# Nanobody mutants against a GreA/GreB C-terminal domain protein

The target was a transcription elongation factor GreA/GreB C-terminal domain-containing protein from Burkholderiales: MTTPSPLPLADAERLLTELDHQRLRRHASSHGALRDLLDNADLLPSPQLPGDVVSMNSEVEVLEPGSGRLQRLTLCYPAEADAEQGRISVLSPVGLSLLGRAVGSQARWQAGQGAVGALHIRALRYQPEAAGDFHR

The starting binder was a 118-residue nanobody: EVQLVESGGGVVQPGGSLRLSCAASGFIFHFSDEAWYRQAAGIERELIASINFGGKTNYVDSVKGRFTISRDNSENTMYLQMNSLRAEDTGLYYCARYDLFEEDGDYWGQGTLVTVSS

The predicted pose of the binder on its target:
Amino acid sequence: MTTPSPLPLADAERLLTELDHQRLRRHASSHGALRDLLDNADLLPSPQLPGDVVSMNSEVEVLEPGSGRLQRLTLCYPAEADAEQGRISVLSPVGLSLLGRAVGSQARWQAGQGAVGALHIRALRYQPEAAGDFHR
Amino acid sequence: EVQLVESGGGVVQPGGSLRLSCAASGFIFHFSDEAWYRQAAGIERELIASINFGGKTNYVDSVKGRFTISRDNSENTMYLQMNSLRAEDTGLYYCARYDLFEEDGDYWGQGTLVTVSS
């Protein structure tokens, strides 16, 4: 049975820290979309990550295109997820679409041939790397 | 746990109309994509209509102009209005919901049967 879950669009390269890439690799064997993201990502040491790129544990402000509504989300590892508190797993469709993308771009996903969903990445409220939190 | 229950299927003559409903219960996250699929006998389940969390719709060519997907977030219910039904529309219709903030957030109903025959 075909199960066309929403998947991030492969329409842009992602920029990750080497640390985030290493930590996320443990999840990749069971998550093909994450594996594809990690295999195609450009890597930088944590101190060199641009301050406008969504990294693990970043707090991101996103805008819904149709409504104009702003949401604050924290991108986290799966064990720390709490969607009601805005803490979303990196393995979720939105989480996979956000990781490694810059402010000003869109996180995009699609289920099969369905409509493309998108959130505009408006701002980073917190990025561990910009704050000097290189071990978070 | 989210549960989806379809209703509104039945037997209808060609050219007729039906409205399918898909009611959701449990924790409802408004960041979800929703869809209708159909499965005719001996054929793989196919996506026919979708609506994203922002309300943008998409349809396969075979139903475009005849079917309309919609949803009512206040009732946690999605609909499929099917007009100008044809024999080839016969099949089991499933609703699906994809909660976009969950890693395993896909949910399916059990299906409702639509039979188009004279």

The site spanned strand residues including Gln71, Leu73, Ile88, Trp109 and Leu119, helical Pro93 and Val94, and loop residues such as Ala83, Glu84 and Ser92. Numbering is sequential along each chain and follows no antibody scheme. All structures and binding outcomes here were computed, not measured.

## The three CDRs

The first mutant, Phe29Tyr/Asn52Ser/Phe101Leu, changed CDR1, CDR2 and CDR3 respectively. The old contacts were unknown because the starting nanobody could not be placed reliably. The predicted effect was positive, and this became the working design. Tyr29 lay against target Ala83 and Leu101 against target Ile88 and Val94, while Ser52 had no consistent partner. Leucine may have suited that aliphatic patch, but no mutation could be credited alone.

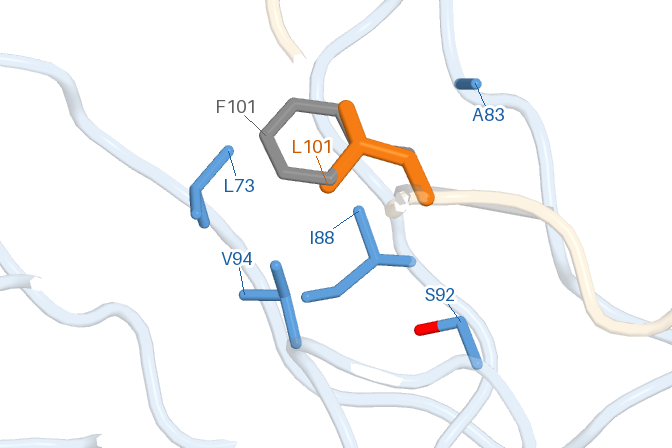
Phe101Leu near target Ile88 and Val94, with the old side chain gray, the new one orange and target residues blue. In every panel, a dashed line is a polar contact in that particular model; the description keeps to bonds found in a majority of the models.

Tyr29Phe/Asp33Ser replaced the tyrosine on target Ala83 and an aspartate hydrogen-bonded to target Trp109. The modelled interaction got weaker, with no dependable pose. Losing either the hydroxyl or the carboxylate could have been responsible.

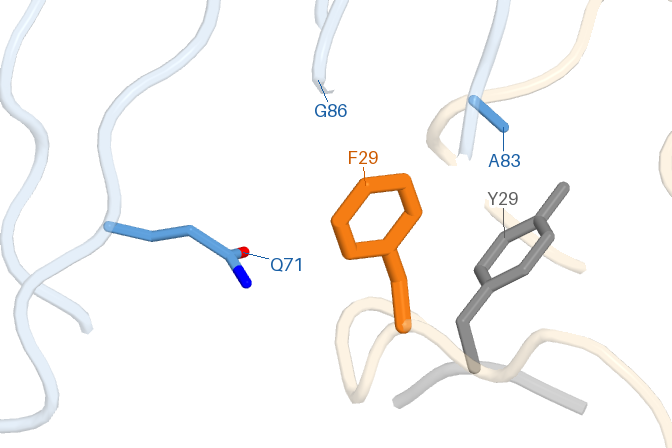
Tyr29Phe beside target Gln71, Ala83 and Gly86.

Asp33Lys/Phe53Arg/Leu101Thr altered the same aspartate, a ring resting on target Glu64, Trp109 and Leu119, and the leucine on target Ile88 and Val94. It was predicted to impair binding severely, and its placement became uncertain. Adding positive charges while removing hydrophobic side chains probably suited this largely nonpolar surface poorly.

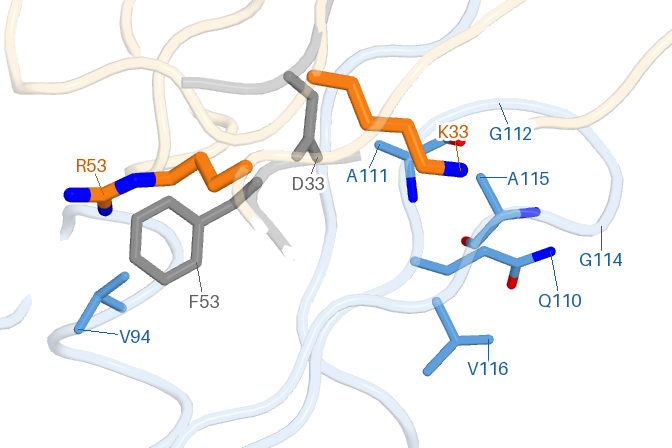
Phe53Arg and Asp33Lys, laid onto the earlier design's pose, near target Val94, Ala111 and Ala115.

## CDR3 and the surface around target Pro93

In Tyr98Pro/Glu102Ile, the old tyrosine had no regular contact, and the glutamate grazed target Ser92 and Pro93. The predicted effect was negative, leaving no reliable pose. Proline may have distorted the base of CDR3, although it was not tested alone.

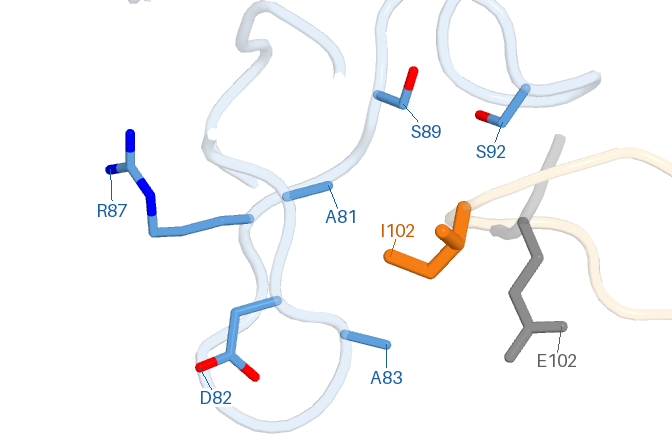
Glu102Ile near target Ala83, Ser89 and Ser92.

Glu102Val changed only that glutamate beside target Ser92 and Pro93. The modelled interaction got stronger, and the mutation was kept. Valine touched the same residues just as lightly, but CDR1 contacts changed: Ile28 gained target Ala83 and Glu84, Tyr29 gained target Gly86, and Phe27 left target Glu84. Removing a negative charge may have helped the binder settle near this acidic loop.

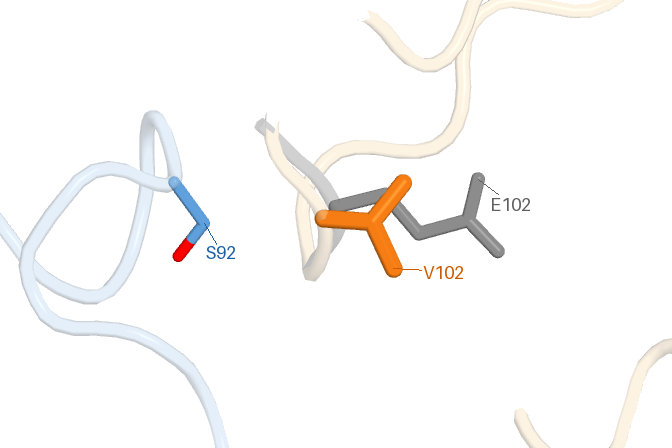
Glu102Val beside target Ser92.

Leu101Val shortened the side chain on target Ile88 and Val94, and was predicted to impair binding. Valine retained both partners and binder Glu103 gained target Ser89, but binder Ile28 lost target Ala83. The shorter, beta-branched residue probably filled the patch less well.

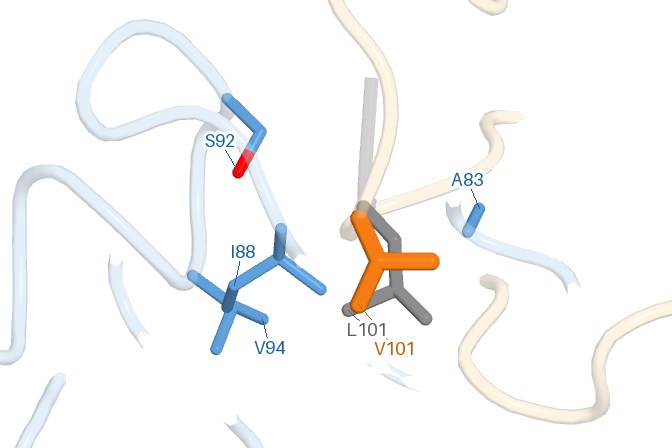
Leu101Val near target Ile88 and Val94.

Tyr29Val/Tyr98His replaced one ring lying on target Gly86 and another brushing target Pro4. The modelled interaction got weaker. Val29 only grazed target Ala83, as His98 did target Pro93. Binder Ile28 lost target Ala83 and Glu84, while binder Phe27 and Glu103 picked up target Glu84 and Ser89 respectively. Reduced aromatic bulk at either position might explain the result.

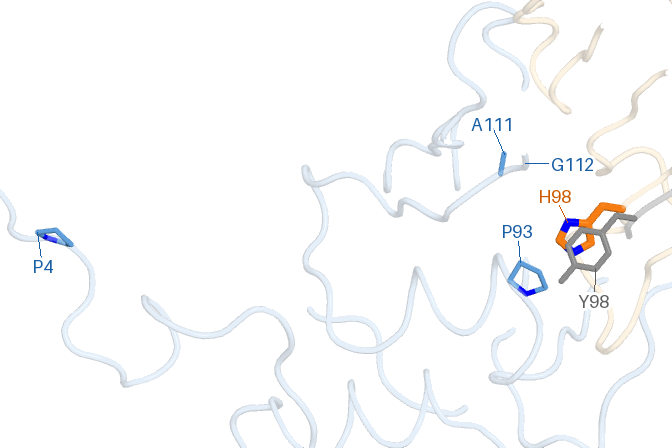
Tyr98His near target Pro4, Pro93 and Gly112.

Leu101Met put an unbranched chain in place of the leucine on target Ile88 and Val94. The predicted effect was negative. Methionine reached target Ala83 and Ile88 but lost Val94. Binder Tyr29 moved from target Gly86 to Ala83, which binder Ile28 left. Together with the valine result, this suggested that position 101 depended on shape as well as hydrophobicity.

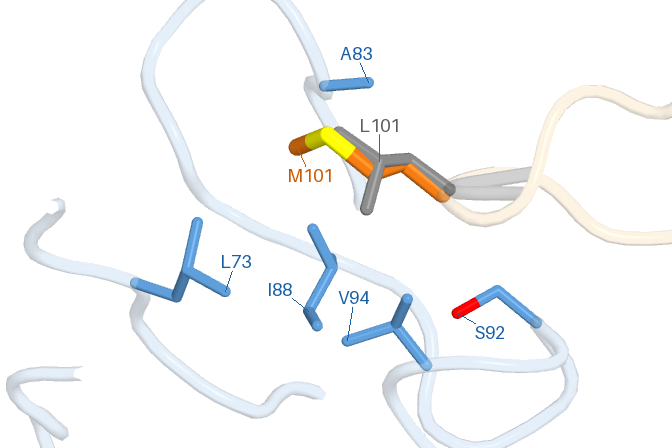
Leu101Met near target Ala83, Ile88 and Val94.

Tyr98Arg exchanged the tyrosine that skimmed target Pro4, and was predicted to impair binding. Arginine made only glancing contact with target Gln110 and Gly112. In CDR1, Ile28 left target Ala83 and Glu84, Tyr29 traded target Gly86 for Ala83, and Phe27 returned to target Glu84. Tyr98 may therefore have helped position the binder loops despite little direct contact.

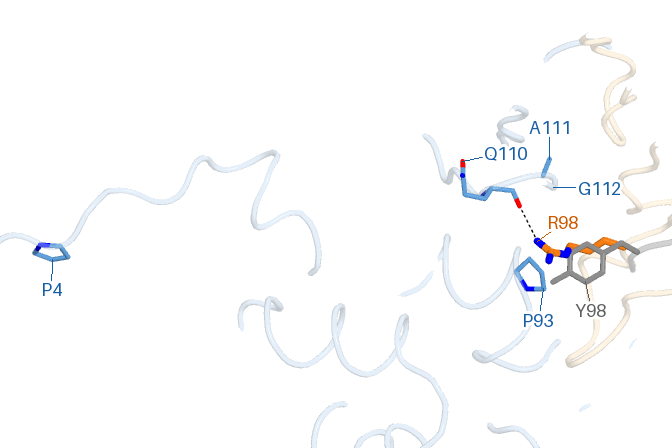
Tyr98Arg near target Pro4, Gln110 and Gly112.

## CDR1, CDR2 and the adjoining CDR3 contacts

Ile28Thr/Phe31Ile changed the isoleucine on target Ala83 and Glu84 and the phenylalanine on target Gln71 and Leu119. It was predicted to improve binding, and both mutations entered the working design. Thr28 lay against target Glu84 and hydrogen-bonded to its backbone, Ile31 kept target Leu119, and binder Glu103 gained target Ser89. The new hydrogen bond was a plausible contributor, though the mutations were never separated.

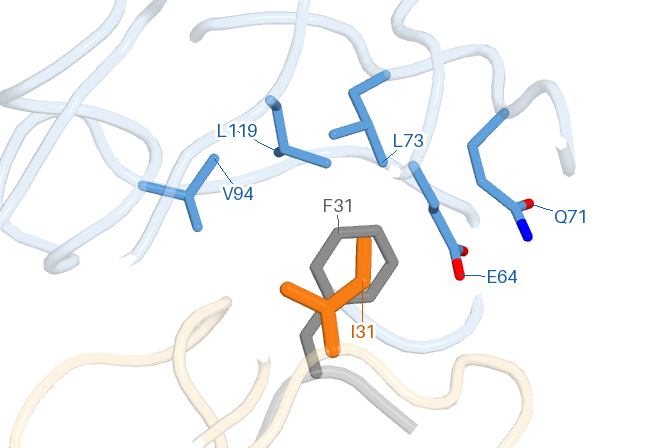
Phe31Ile near target Gln71, Leu73 and Leu119.

Ser52Thr added a methyl group to a CDR2 residue in light contact with target Ala115. The modelled interaction got much weaker. Threonine made the same faint contact, so the contacts did not explain the loss.

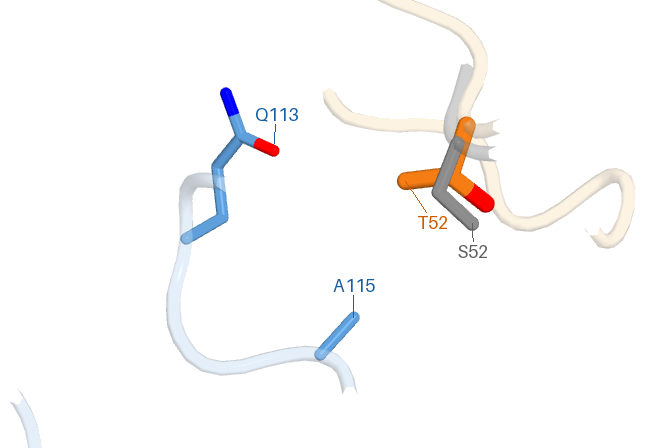
Ser52Thr beside target Gln113 and Ala115.

Thr28Asn/Leu100Met/Val102His replaced the threonine bonded to target Glu84, a leucine on target Pro93 and Trp109, and a valine grazing target Ala83, Ser92 and Pro93. That leucine also shared a backbone hydrogen bond with target Val94. The predicted effect was strongly negative, and no trustworthy pose remained. Disturbed packing at 100, lost bonding at 28 or added bulk at 102 could each have contributed.

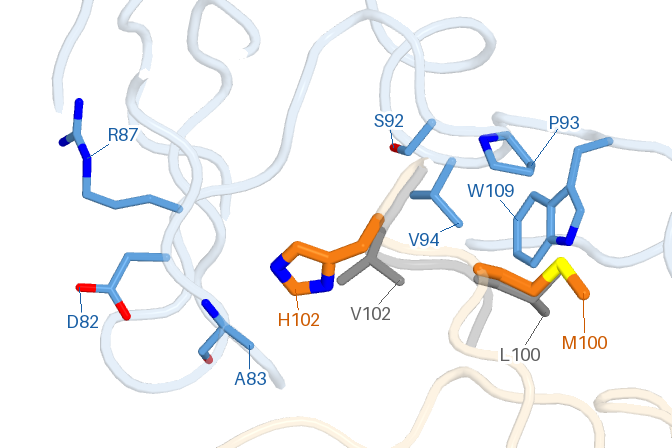
Leu100Met and Val102His near target Ser92, Pro93, Val94 and Trp109.

Lys56Thr shortened a CDR2 residue that just reached target Ala115. Predicted binding was essentially unchanged, and the working design kept lysine. Threonine sat more closely against target Ala115, suggesting that extra packing at this edge mattered little.

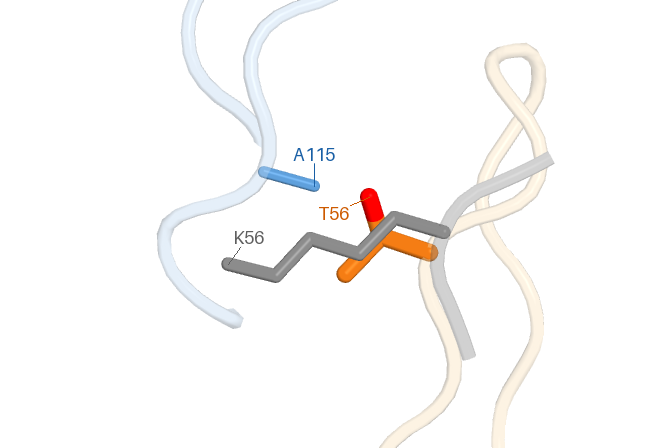
Lys56Thr beside target Ala115.

Lys56Val/Leu101Tyr/Glu103Tyr changed that lysine, the leucine now on target Leu73, Ile88 and Val94, and a glutamate that hydrogen-bonded to target Ser89 and lay against Leu91. The modelled interaction got far weaker, and the binder shifted. Tyr101 kept the hydrophobic partners and formed a backbone hydrogen bond with target Ser89, but Tyr103 only brushed target Ser92, and Val56 had no lasting contact. Binder Asp33 gained a hydrogen bond to target Trp109, whereas Thr28 lost target Glu84 and Tyr29 lost target Gln71. Accommodating the larger rings may have pulled CDR1 away.

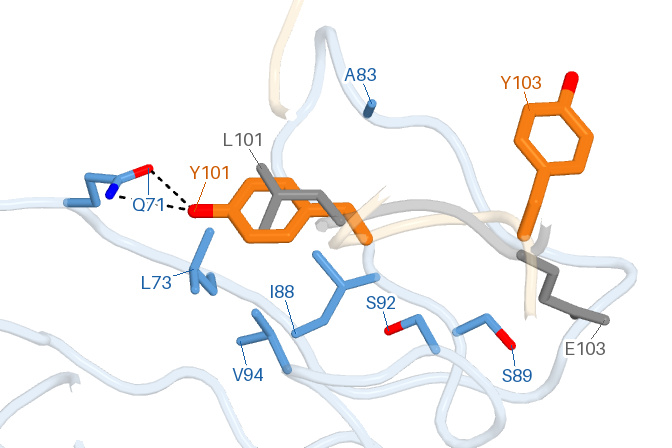
Leu101Tyr and Glu103Tyr near target Leu73, Ile88, Ser89 and Val94.

Ser52Thr/Asp106Leu altered the serine beside target Ala115 and a CDR3 aspartate with no steady partner. The predicted effect was positive, and both mutations were carried forward. Thr52 lightly touched target Ala111, Gly112 and Ala115, while Leu106 found no regular contact. Because Ser52Thr alone had fared so poorly, the difference pointed to Asp106Leu, at least alongside Thr52. An indirect effect on charge or loop shape was possible, but the contacts did not establish one.

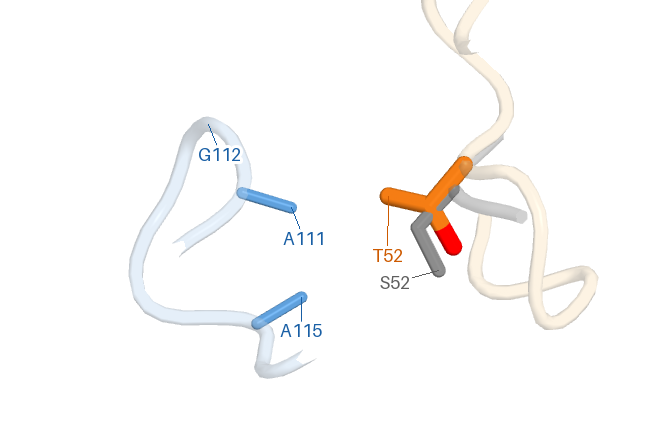
Ser52Thr near target Ala111, Gly112 and Ala115.

Phe27Lys/Asp99Arg replaced a phenylalanine grazing target Glu84 and an aspartate close to that same negative charge. It was predicted to impair binding greatly. In an altered pose, Lys27 lay on target Glu84 and Arg99 merely skimmed target Pro93. Binder Tyr29, Leu47 and Tyr98 gained target Ala83, Gln113 and Pro6 respectively, but Thr28 lost target Glu84 and Tyr29 lost target Gln71. Disrupting CDR1 probably outweighed any benefit from complementary charges.

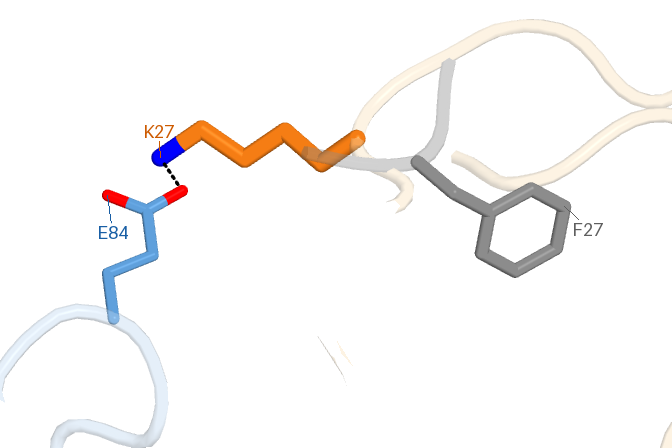
Phe27Lys beside target Glu84, with the old binder laid onto the new pose.

## The whole interface

The best design carried Ile28Thr/Phe29Tyr/Phe31Ile/Asn52Thr/Phe101Leu/Glu102Val/Asp106Leu. Its interface was confidently modelled, and its predicted binding was far better than that of the start.

Its sequence was: EVQLVESGGGVVQPGGSLRLSCAASGFTYHISDEAWYRQAAGIERELIASITFGGKTNYVDSVKGRFTISRDNSENTMYLQMNSLRAEDTGLYYCARYDLLVEDGLYWGQGTLVTVSS

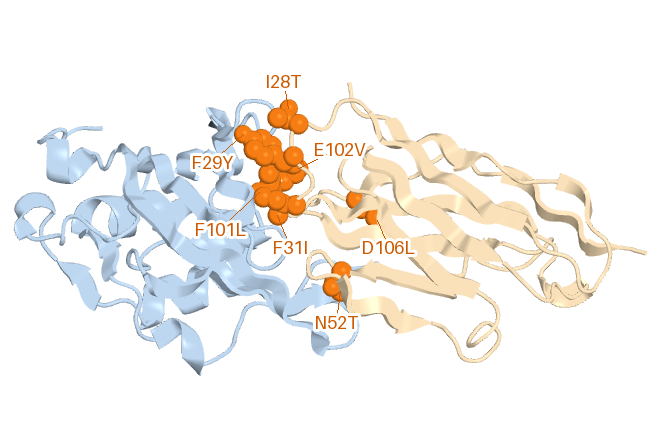
The final complex, with the target pale blue, the binder pale orange and side chains that differ from the start as orange spheres.

The predictions favored a hydrophobic centre built on binder Leu100, Leu101 and Phe53. Leu100 covered target Pro93 and Trp109 and bonded backbone to backbone with Val94. Leu101 met target Leu73, Ile88 and Val94, and Phe53 rested on target Glu64, Trp109 and Leu119.

In CDR1, they favored a small hydrogen-bonding threonine at 28 for target Glu84 and a tyrosine at 29 across target Gln71, Leu73 and Gly86. Around the edge, binder Asn58, Tyr98 and Glu103 met target Gln113, Pro93 and Leu91 respectively. Valine was preferred to glutamate at 102, and threonine at 52 was favored only together with Leu106.

The changes to avoid, on these predictions, were valine or methionine at 101, replacement of Tyr98, and combinations that put charged or polar residues in the hydrophobic centre or drew Thr28 away from target Glu84.